# Design review: a nanobody against a Rhizobium DUF6894 domain-containing protein

Target, a DUF6894 domain-containing protein from an unclassified Rhizobium: MPRYFFDLHRVDSELFDDEGTEFGKPDDAVIEAEVAILEFFVESFKMSKEFDLVGIRICDAAGVLVREVSSRDILANLISPEVISI

Starting nanobody: QVQLQESGGGLVQAGGSLRVSCAASGRLLDLIVMAWFRQAPGKEREFLAAMSLGGNTVYGDSVRGRFTISRDYAKNSVDLQLDGLRPEDTAVYYCAAGIPKGSIDEAGAYDYWGQGTQVTVSS

Computed backbone of the complex, before any changes:
């Protein structure tokens, strides 16, 4: 099965995934990234911390970008765009 | 409590169209992916389409080009537009939701299911 790498883009840093996770299809990896963003948001809220995850980049084993998943796209239905803008 | 309620099924002539809707309620973490499956008598449940919270869509091979999944955020519903219907599309159409525990196109990946709506296509 293909292996995908999930690099976290935060406001002031990046955390690179050096382990990766196997998925049968790119769309399955996209769903994992969406789940991760939502879980990160919930954890930040519970800990009373600023939510600073901009998005997740999904790359294949060759380092080729497969998808970018933005936090704004995931959270648009939870929070008014005017409330979550800068 | 997650609740999924399908509607919009019925009887339609071959070549016709129908729109089925899934009204959803529950925690957002329980509704990240919403999917449509169908089951004809004597057959296994077949994946039709899914839509993630972020708007990513996936279609089953047998319905690509004929069925369209969409979301109505104001009504909190996920709809499936069924075009070019044929007698072999006759089935109970099911809405499913969850965080997939496997592939998005596998019924076993979903924790929550509606009761189904019957679609019958006559020749």
């Amino acid at each position: 099965m293909p292996r995908y790498f999930f690099d976290l883009h935060r406001v002031d840093s990046e955390l690179f995934d050096d382990e990766g996770t196997e998925f049968g299809k790119p769309d399955d990896a996209v769903i994992e990234a969406e789940v991760a963003i939502l879980e990160f948001f919930v954890e930040s809220f519970k800990m009373s911390k600023e939510f600073d995850l901009v998005g997740i980049r999904i790359c294949d084993a060759a380092g080729v970008l497969v998808r970018e998943v933005s936090s704004r796209d995931i959270l648009a239905n939870l929070i008014s765009p005017e409330v979550i803008s800068i | 409590q997650v609740q999924l309620q399908e509607s919009g099924g019925g009887l339609v002539q071959a070549g016709g169209s129908l729109r089925v809707s899934c009204a959803a309620s529950g925690r957002l973490l329980d509704l990240i992916v919403m999917a449509w499956f169908r089951q004809a008598p004597g057959k296994e449940r077949e994946f039709l389409a899914a839509m993630s919270l972020g708007g990513n869509t996936v279609y089953g091979d047998s319905v690509r080009g004929r069925f369209t999944i969409s979301r109505d955020y104001a009504k909190n519903s996920v709809d499936l537009q069924l075009d070019g219907l044929r007698p072999e599309d006759t089935a109970v159409y099911y809405c499913a939701a969850g965080i997939p525990k496997g592939s998005i196109d596998e019924a076993g990946a979903y924790d929550y299911w509606g009761q189904g709506t019957q679609v019958t296509v006559s020749s």

The site is mostly helical. Target I31, V35, L38 and L78 offer a hydrophobic surface, which the binder covers with L28, L29, I32 and V33 of CDR1 and I99 and I104 of CDR3. Target E34 takes hydrogen bonds from CDR2, through S52 and the backbone of L53 and G54. At one end, target K25, D27 and D28 form a charged patch that meets CDR2 and CDR3.

All structures and binding outcomes here are computed predictions, not measurements. Numbering is sequential along each chain and follows no antibody scheme. Every swap is in the binder, and target residues are marked as such.

## 1. I104L

Relative to the running best, here the starting design, I104L is predicted to bind worse. In CDR3, I104 rests against target I31 while its backbone hydrogen-bonds to target D28. Leucine keeps the size and hydrophobicity but moves the branch one carbon outward. The variant has no reliable pose, so a poorer fit among its present neighbours is only a guess.

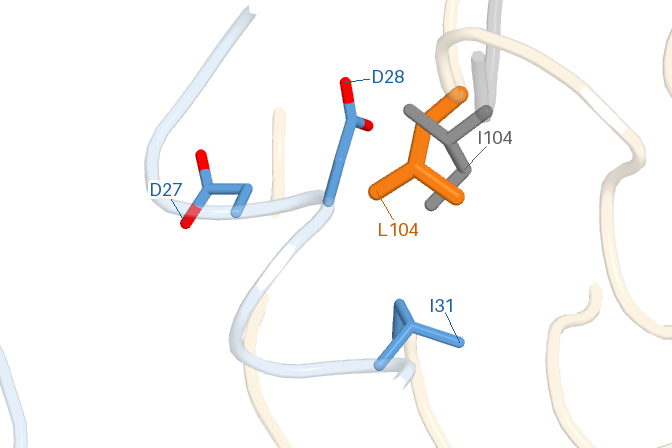
I104L near target D27, D28 and I31, with the old side chain in gray, the new one in orange and target residues in blue. Dashes in these pictures mark polar contacts in a single prediction; the text follows the consensus of the predictions, so the two can differ.

## 2. G54D

It would seem that G54D leaves predicted affinity lower. G54 supplies one of the CDR2 backbone hydrogen bonds to target E34, and the aspartate variant cannot be placed with confidence. A side chain may crowd this spot or strain a backbone shape that glycine adopts easily. Repulsion from target E34 could add to the cost.

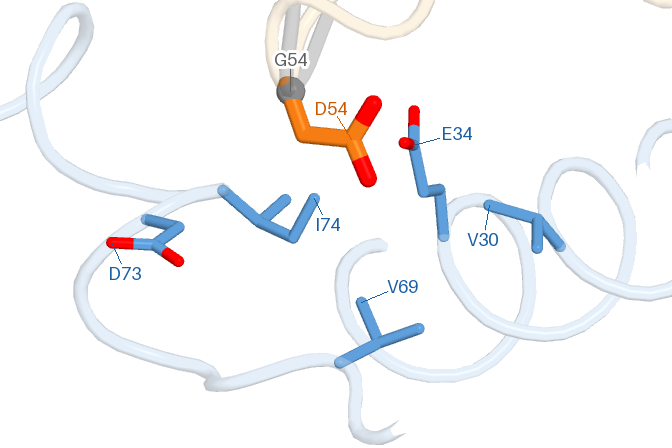
G54D laid onto the earlier design's pose, with target V30, E34, V69, D73 and I74.

## 3. G54Y/N56D

G54Y/N56D weakens modelled affinity for the target. In the running best, G54 bonds to target E34, while its CDR2 neighbour N56 hydrogen-bonds to target D27 and touches target V30. The pair adds bulk and a negative charge beside acidic residues, and no dependable pose emerges. Either swap could be responsible. The starting design stays.

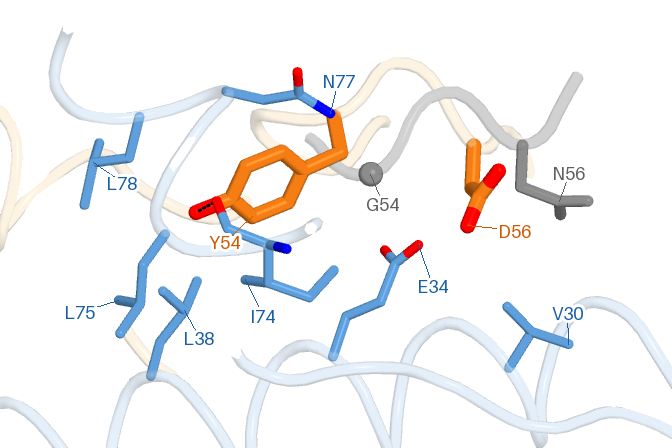
G54Y/N56D, with target residues including V30, E34, L38 and I74.

## 4. V58F/I104L

Relative to the running best, V58F/I104L is expected to bind better, and both swaps carry forward. In CDR2, V58 reaches only target D27, whereas F58 spans target D27 and I31. L104 keeps the contact with target I31 and the backbone bond to target D28, and adds target D27. Nearby, L53 gains target I74, and N56 shifts its hydrogen bond from target D27 to target E34.

This design differs from that of step 1 only by V58F, so phenylalanine helps when leucine is present, plausibly by filling out the packing around target I31. Whether the leucine itself contributes remains open.

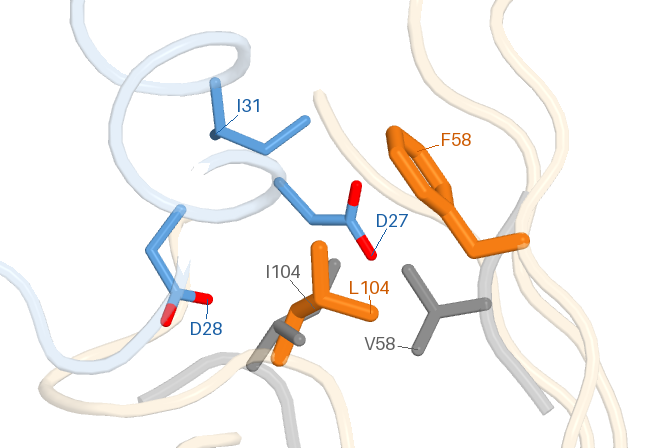
V58F/I104L beside target D27, D28 and I31.

## 5. S52P/D105N

It would seem that S52P/D105N leaves computed affinity far lower. Two polar contacts are at stake: the hydrogen bond from S52 in CDR2 to target E34, and the salt bridge from D105 in CDR3 to target K25. Proline removes the hydroxyl and constrains the backbone, while asparagine removes the charge. The variant has no trustworthy pose, and the loss cannot be divided between the swaps.

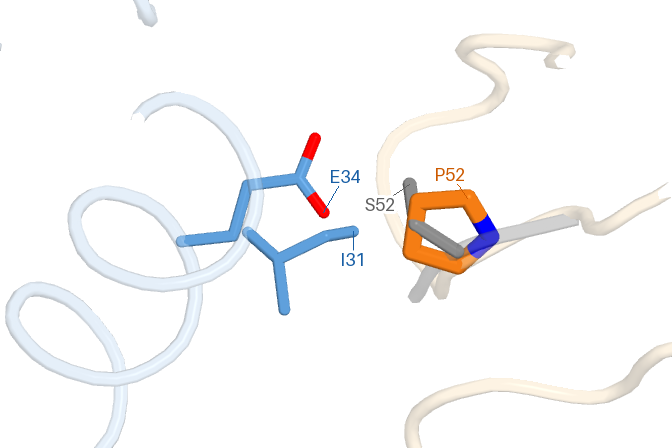
S52P with target I31 and E34.

## 6. I32F

I32F sharply weakens predicted affinity. I32 in CDR1 lies against target V35, on the hydrophobic face of the helix. Phenylalanine is also hydrophobic, but its ring is longer and more rigid, and the variant finds no convincing placement. The space here may be too tight for a ring.

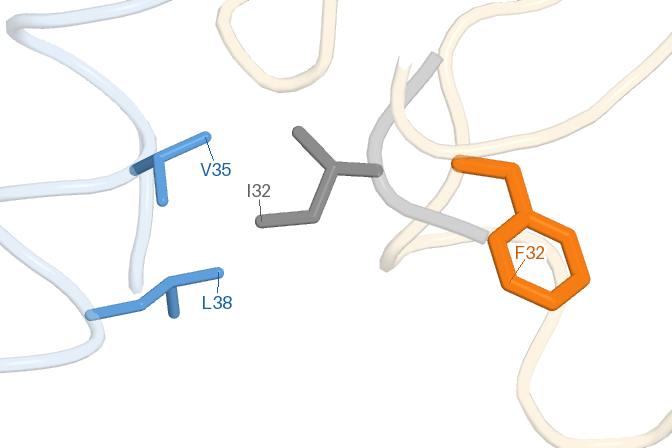
I32F with target V35 and L38.

## 7. G54L

Relative to the running best, G54L is predicted to bind far worse. A well-defined complex, with the G54 backbone bonded to target E34, gives way to an uncertain one. Leucine is neutral, so charge cannot account for both this result and G54D. Lack of room or a need for glycine's flexibility would fit both.

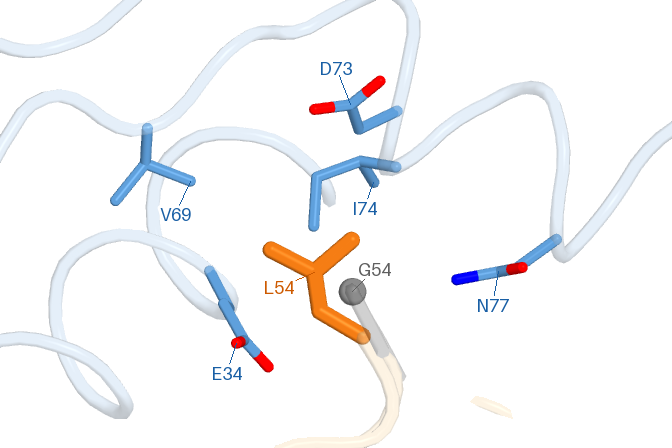
G54L among target E34, V69, D73, I74 and N77.

## 8. F58Y/L104I

It appears that F58Y/L104I leaves modelled affinity lower. Y58 covers target D27 and I31 as F58 does, and its hydroxyl gains no hydrogen bond to the target. The restored I104 keeps its contacts with target D28 and I31 but gives up target D27. The cost could lie in that lost packing, in burying an unpaired hydroxyl, or in both. F58 and L104 stay.

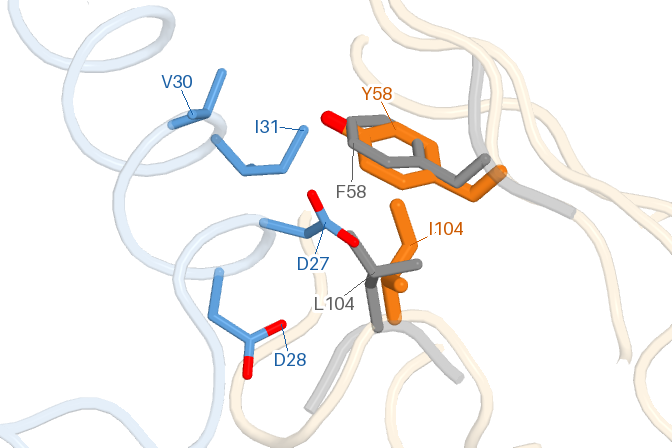
F58Y/L104I with target D27, D28, V30 and I31.

## 9. D105Y

D105Y greatly improves predicted affinity and joins the running best. D105 in CDR3 forms a salt bridge with target K25. Y105 instead lies against target K25 and D27 and hydrogen-bonds to the latter.

An exposed salt bridge is often worth little, because water competes for both partners. Tyrosine can pack against the carbon portions of charged side chains while still offering a polar group, which may explain the gain. Removing a negative charge near target D27 and D28 could also help.

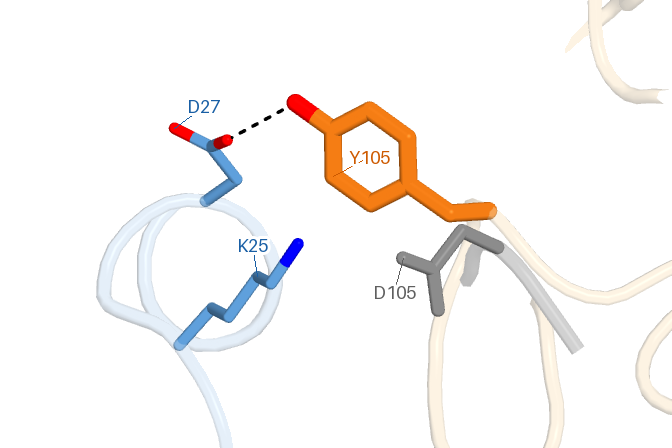
D105Y beside target K25 and D27.

## 10. S103Y

Relative to the running best, S103Y is expected to bind worse. S103 in CDR3 now only grazes target D28, and tyrosine does no more. Elsewhere, N56 gains contact with target V30 while I99 loses target V35. The ring finds no new partner and may shift CDR3 enough to loosen existing packing.

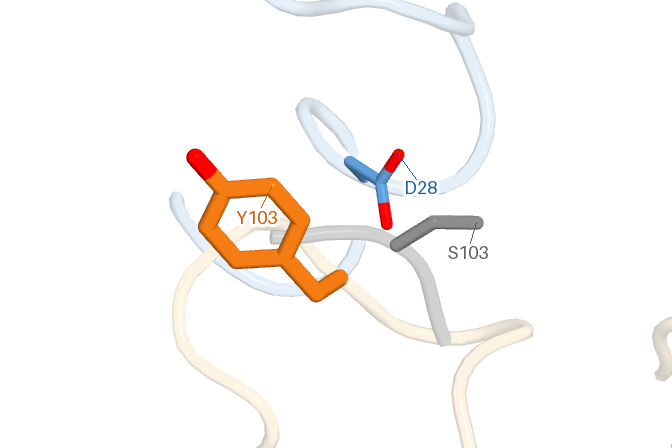
S103Y with target D28.

## 11. G54Y

It would seem that G54Y leaves predicted affinity far lower. Y54 touches target E34, V69, D73 and I74 and hydrogen-bonds to target D73. However, the backbone bonds to target E34 from binder positions 53 and 54 both disappear, as does the contact between L53 and target I74.

The likely reading is that a side chain here displaces CDR2 from target E34, and the new contacts do not repay the loss. That would also fit the aspartate and leucine variants.

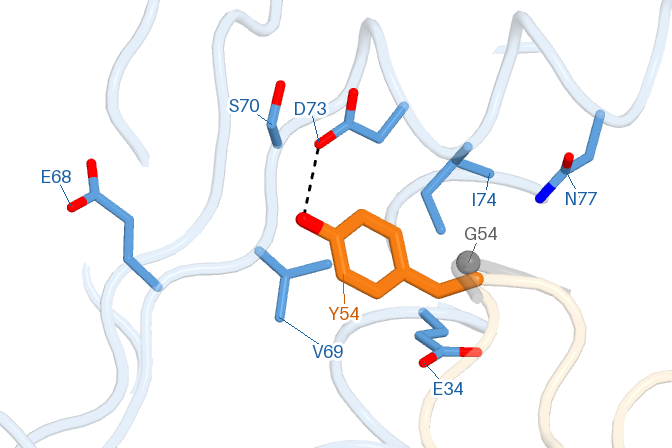
G54Y among target residues including E34, V69, D73 and I74.

## 12. L29F

L29F improves computed affinity and carries forward. L29 in CDR1 touches only target L38. F29 keeps that contact and extends to target E39 and V42, reaching a turn further along the helix. There appears to be open surface here, where a larger hydrophobic side chain adds packing without displacing its neighbours.

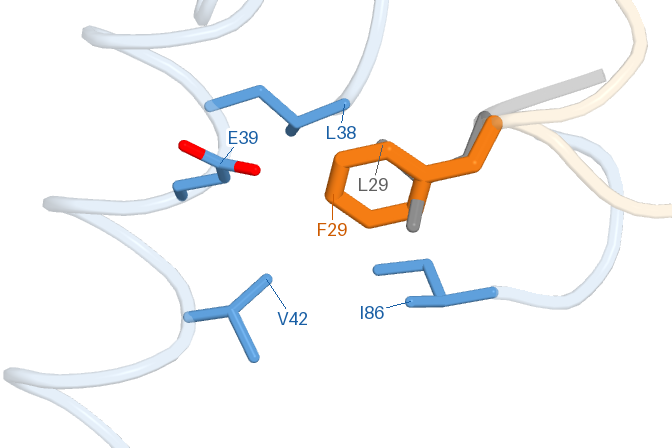
L29F with target L38, E39, V42 and I86.

## 13. L28T/D30N

Relative to the running best, L28T/D30N is predicted to bind about the same, and it is not kept. In CDR1, L28 sits against target L38 and L78, while T28 makes no lasting contact. N30 brushes target L38, where D30 has no stable partner.

The neighbours rearrange: F29 gains target L78, I32 gains target L38 and L53 gains packing against target N77, while F29 loses target E39 and I99 loses target V35. Other residues thus seem to cover the surface that L28 vacates, which may explain the even result.

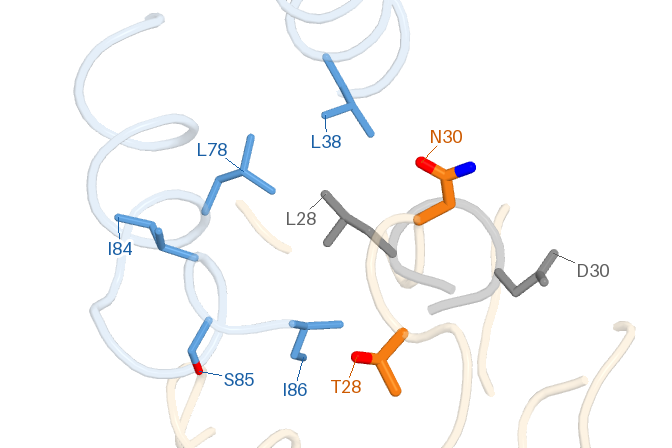
L28T/D30N with target L38, L78, I84, S85 and I86.

## 14. G26I/L53Y

It appears that G26I/L53Y leaves modelled affinity far lower. Binder position 26 in CDR1 has no persistent target contact before or after. L53 in CDR2 makes backbone bonds to target E34 and N77 and nestles against target I74 and L78. Y53 keeps all of these, adds packing with target L38 and N77, and hydrogen-bonds to the backbone of target N77 and L78. S103 also regains a bond to target D28.

These contacts do not explain the loss, and neither swap is tested alone.

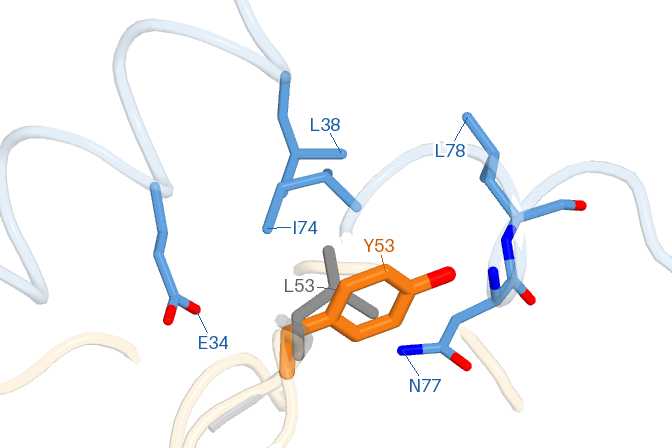
L53Y among target E34, L38, I74, N77 and L78.

## 15. G54R

G54R sharply weakens expected affinity. Arginine might look like a good partner for target E34 or D73, but replacing the backbone-bonded glycine again leaves no reliable pose. Acidic, aliphatic, aromatic and basic residues all lose here, which suggests that the trouble is having a side chain at all.

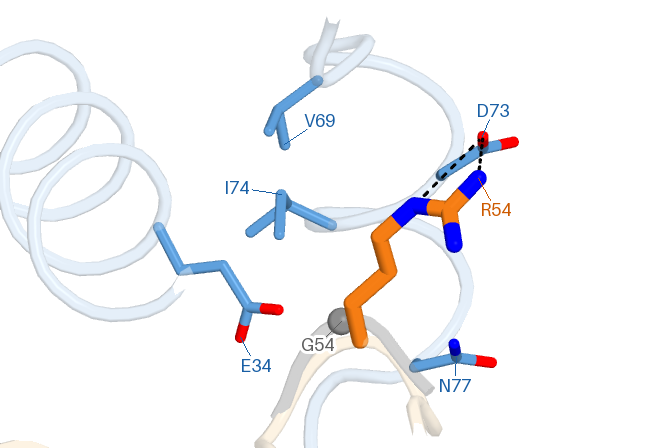
G54R with target E34, V69, D73, I74 and N77.

## 16. Y105P

Relative to the running best, Y105P is predicted to bind far worse. Y105 lies along target K25 and D27 and hydrogen-bonds to the latter, whereas P105 holds on to nothing. Proline has neither the reach nor the hydroxyl, and it may also bend CDR3. The result supports the view that tyrosine's own contacts matter, beyond its removal of the aspartate charge.

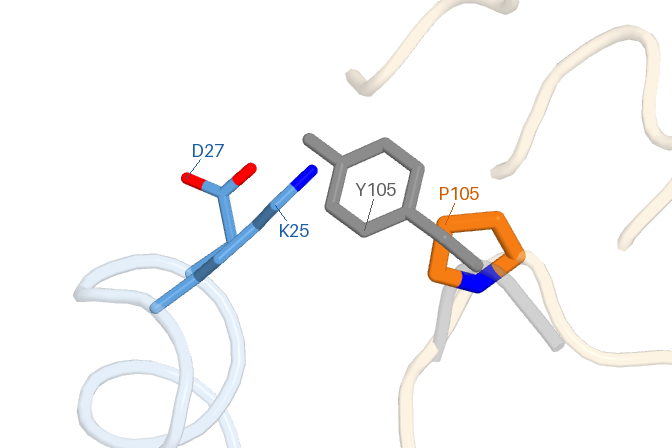
Y105P beside target K25 and D27.

## 17. D30N/D111A

It would seem that D30N/D111A leaves computed affinity where it was, and the running best stands. Neither binder position 30 in CDR1 nor 111 in CDR3 engages the target consistently, before or after. S103 gains a hydrogen bond to target D28 without evident benefit. Removing these two negative charges appears to matter little, despite the acidic site.

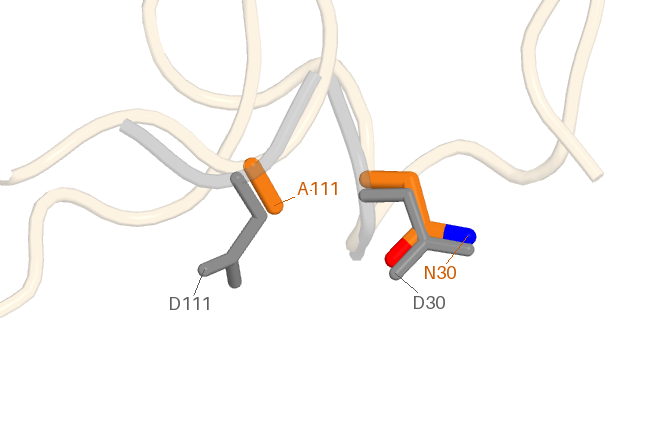
D30N/D111A, with no target residue close enough to be drawn.

## 18. F58L

F58L greatly weakens predicted affinity. F58 in CDR2 spans target D27 and I31, and the leucine variant cannot be positioned with any certainty. Hydrophobicity alone seems insufficient. With L104 present, both valine and leucine fare worse here than phenylalanine, which points to the reach and flat face of the ring.

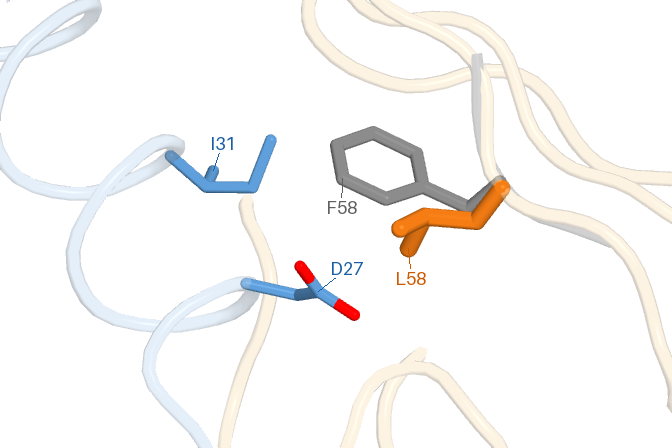
F58L laid onto the earlier design's pose, with target D27 and I31.

## The final design

The overall best is the design from step 12, carrying L29F/V58F/I104L/D105Y. It is predicted to bind far better than the starting nanobody, and its interface is modelled with confidence.

Final sequence: QVQLQESGGGLVQAGGSLRVSCAASGRLFDLIVMAWFRQAPGKEREFLAAMSLGGNTFYGDSVRGRFTISRDYAKNSVDLQLDGLRPEDTAVYYCAAGIPKGSLYEAGAYDYWGQGTQVTVSS

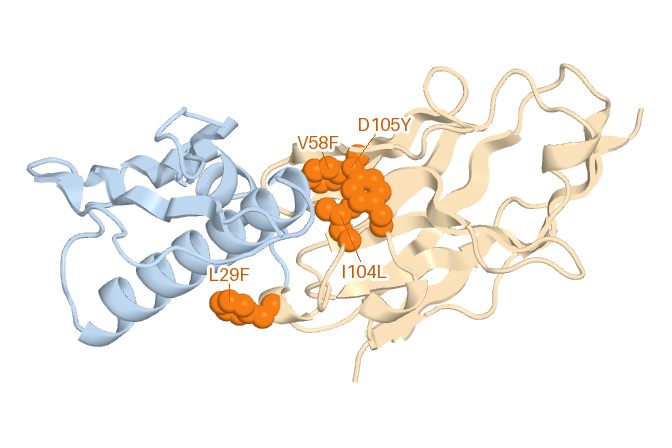
The whole final complex, with the target in pale blue, the binder in pale orange and the side chains that differ from the start as orange spheres.

## What this target wants from a binder

The predictions favor an undisturbed CDR2 around target E34, with hydrogen bonds from S52, N56 and the backbone of L53 and G54. In the final design, N56 also bonds to target R67, and L53 engages target I74, N77 and L78. Glycine at binder position 54 is the clearest preference. The case for S52, L53 and N56 is less direct, since each changes only alongside another swap.

Around that anchor, they favor aromatic side chains at three binder positions: F29 against target L38, E39 and V42, F58 against target D27 and I31, and Y105 against target K25 and D27. Aliphatic residues cover the helix between them, with I32 and I99 on target V35, and V33 and L104 on target I31. L104 is supported only in combination with F58. L28, D30 and D111 appear more tolerant, at least in the pairs tried.

The predictions argue against a side chain at binder position 54, phenylalanine at 32, tyrosine at 103, a smaller aliphatic residue at 58 and proline at 105, as well as the pairs S52P/D105N and G26I/L53Y. They reward added bulk where it extends existing packing and leaves the hydrogen bonds to target E34 intact, though extra contacts alone do not guarantee better predicted binding.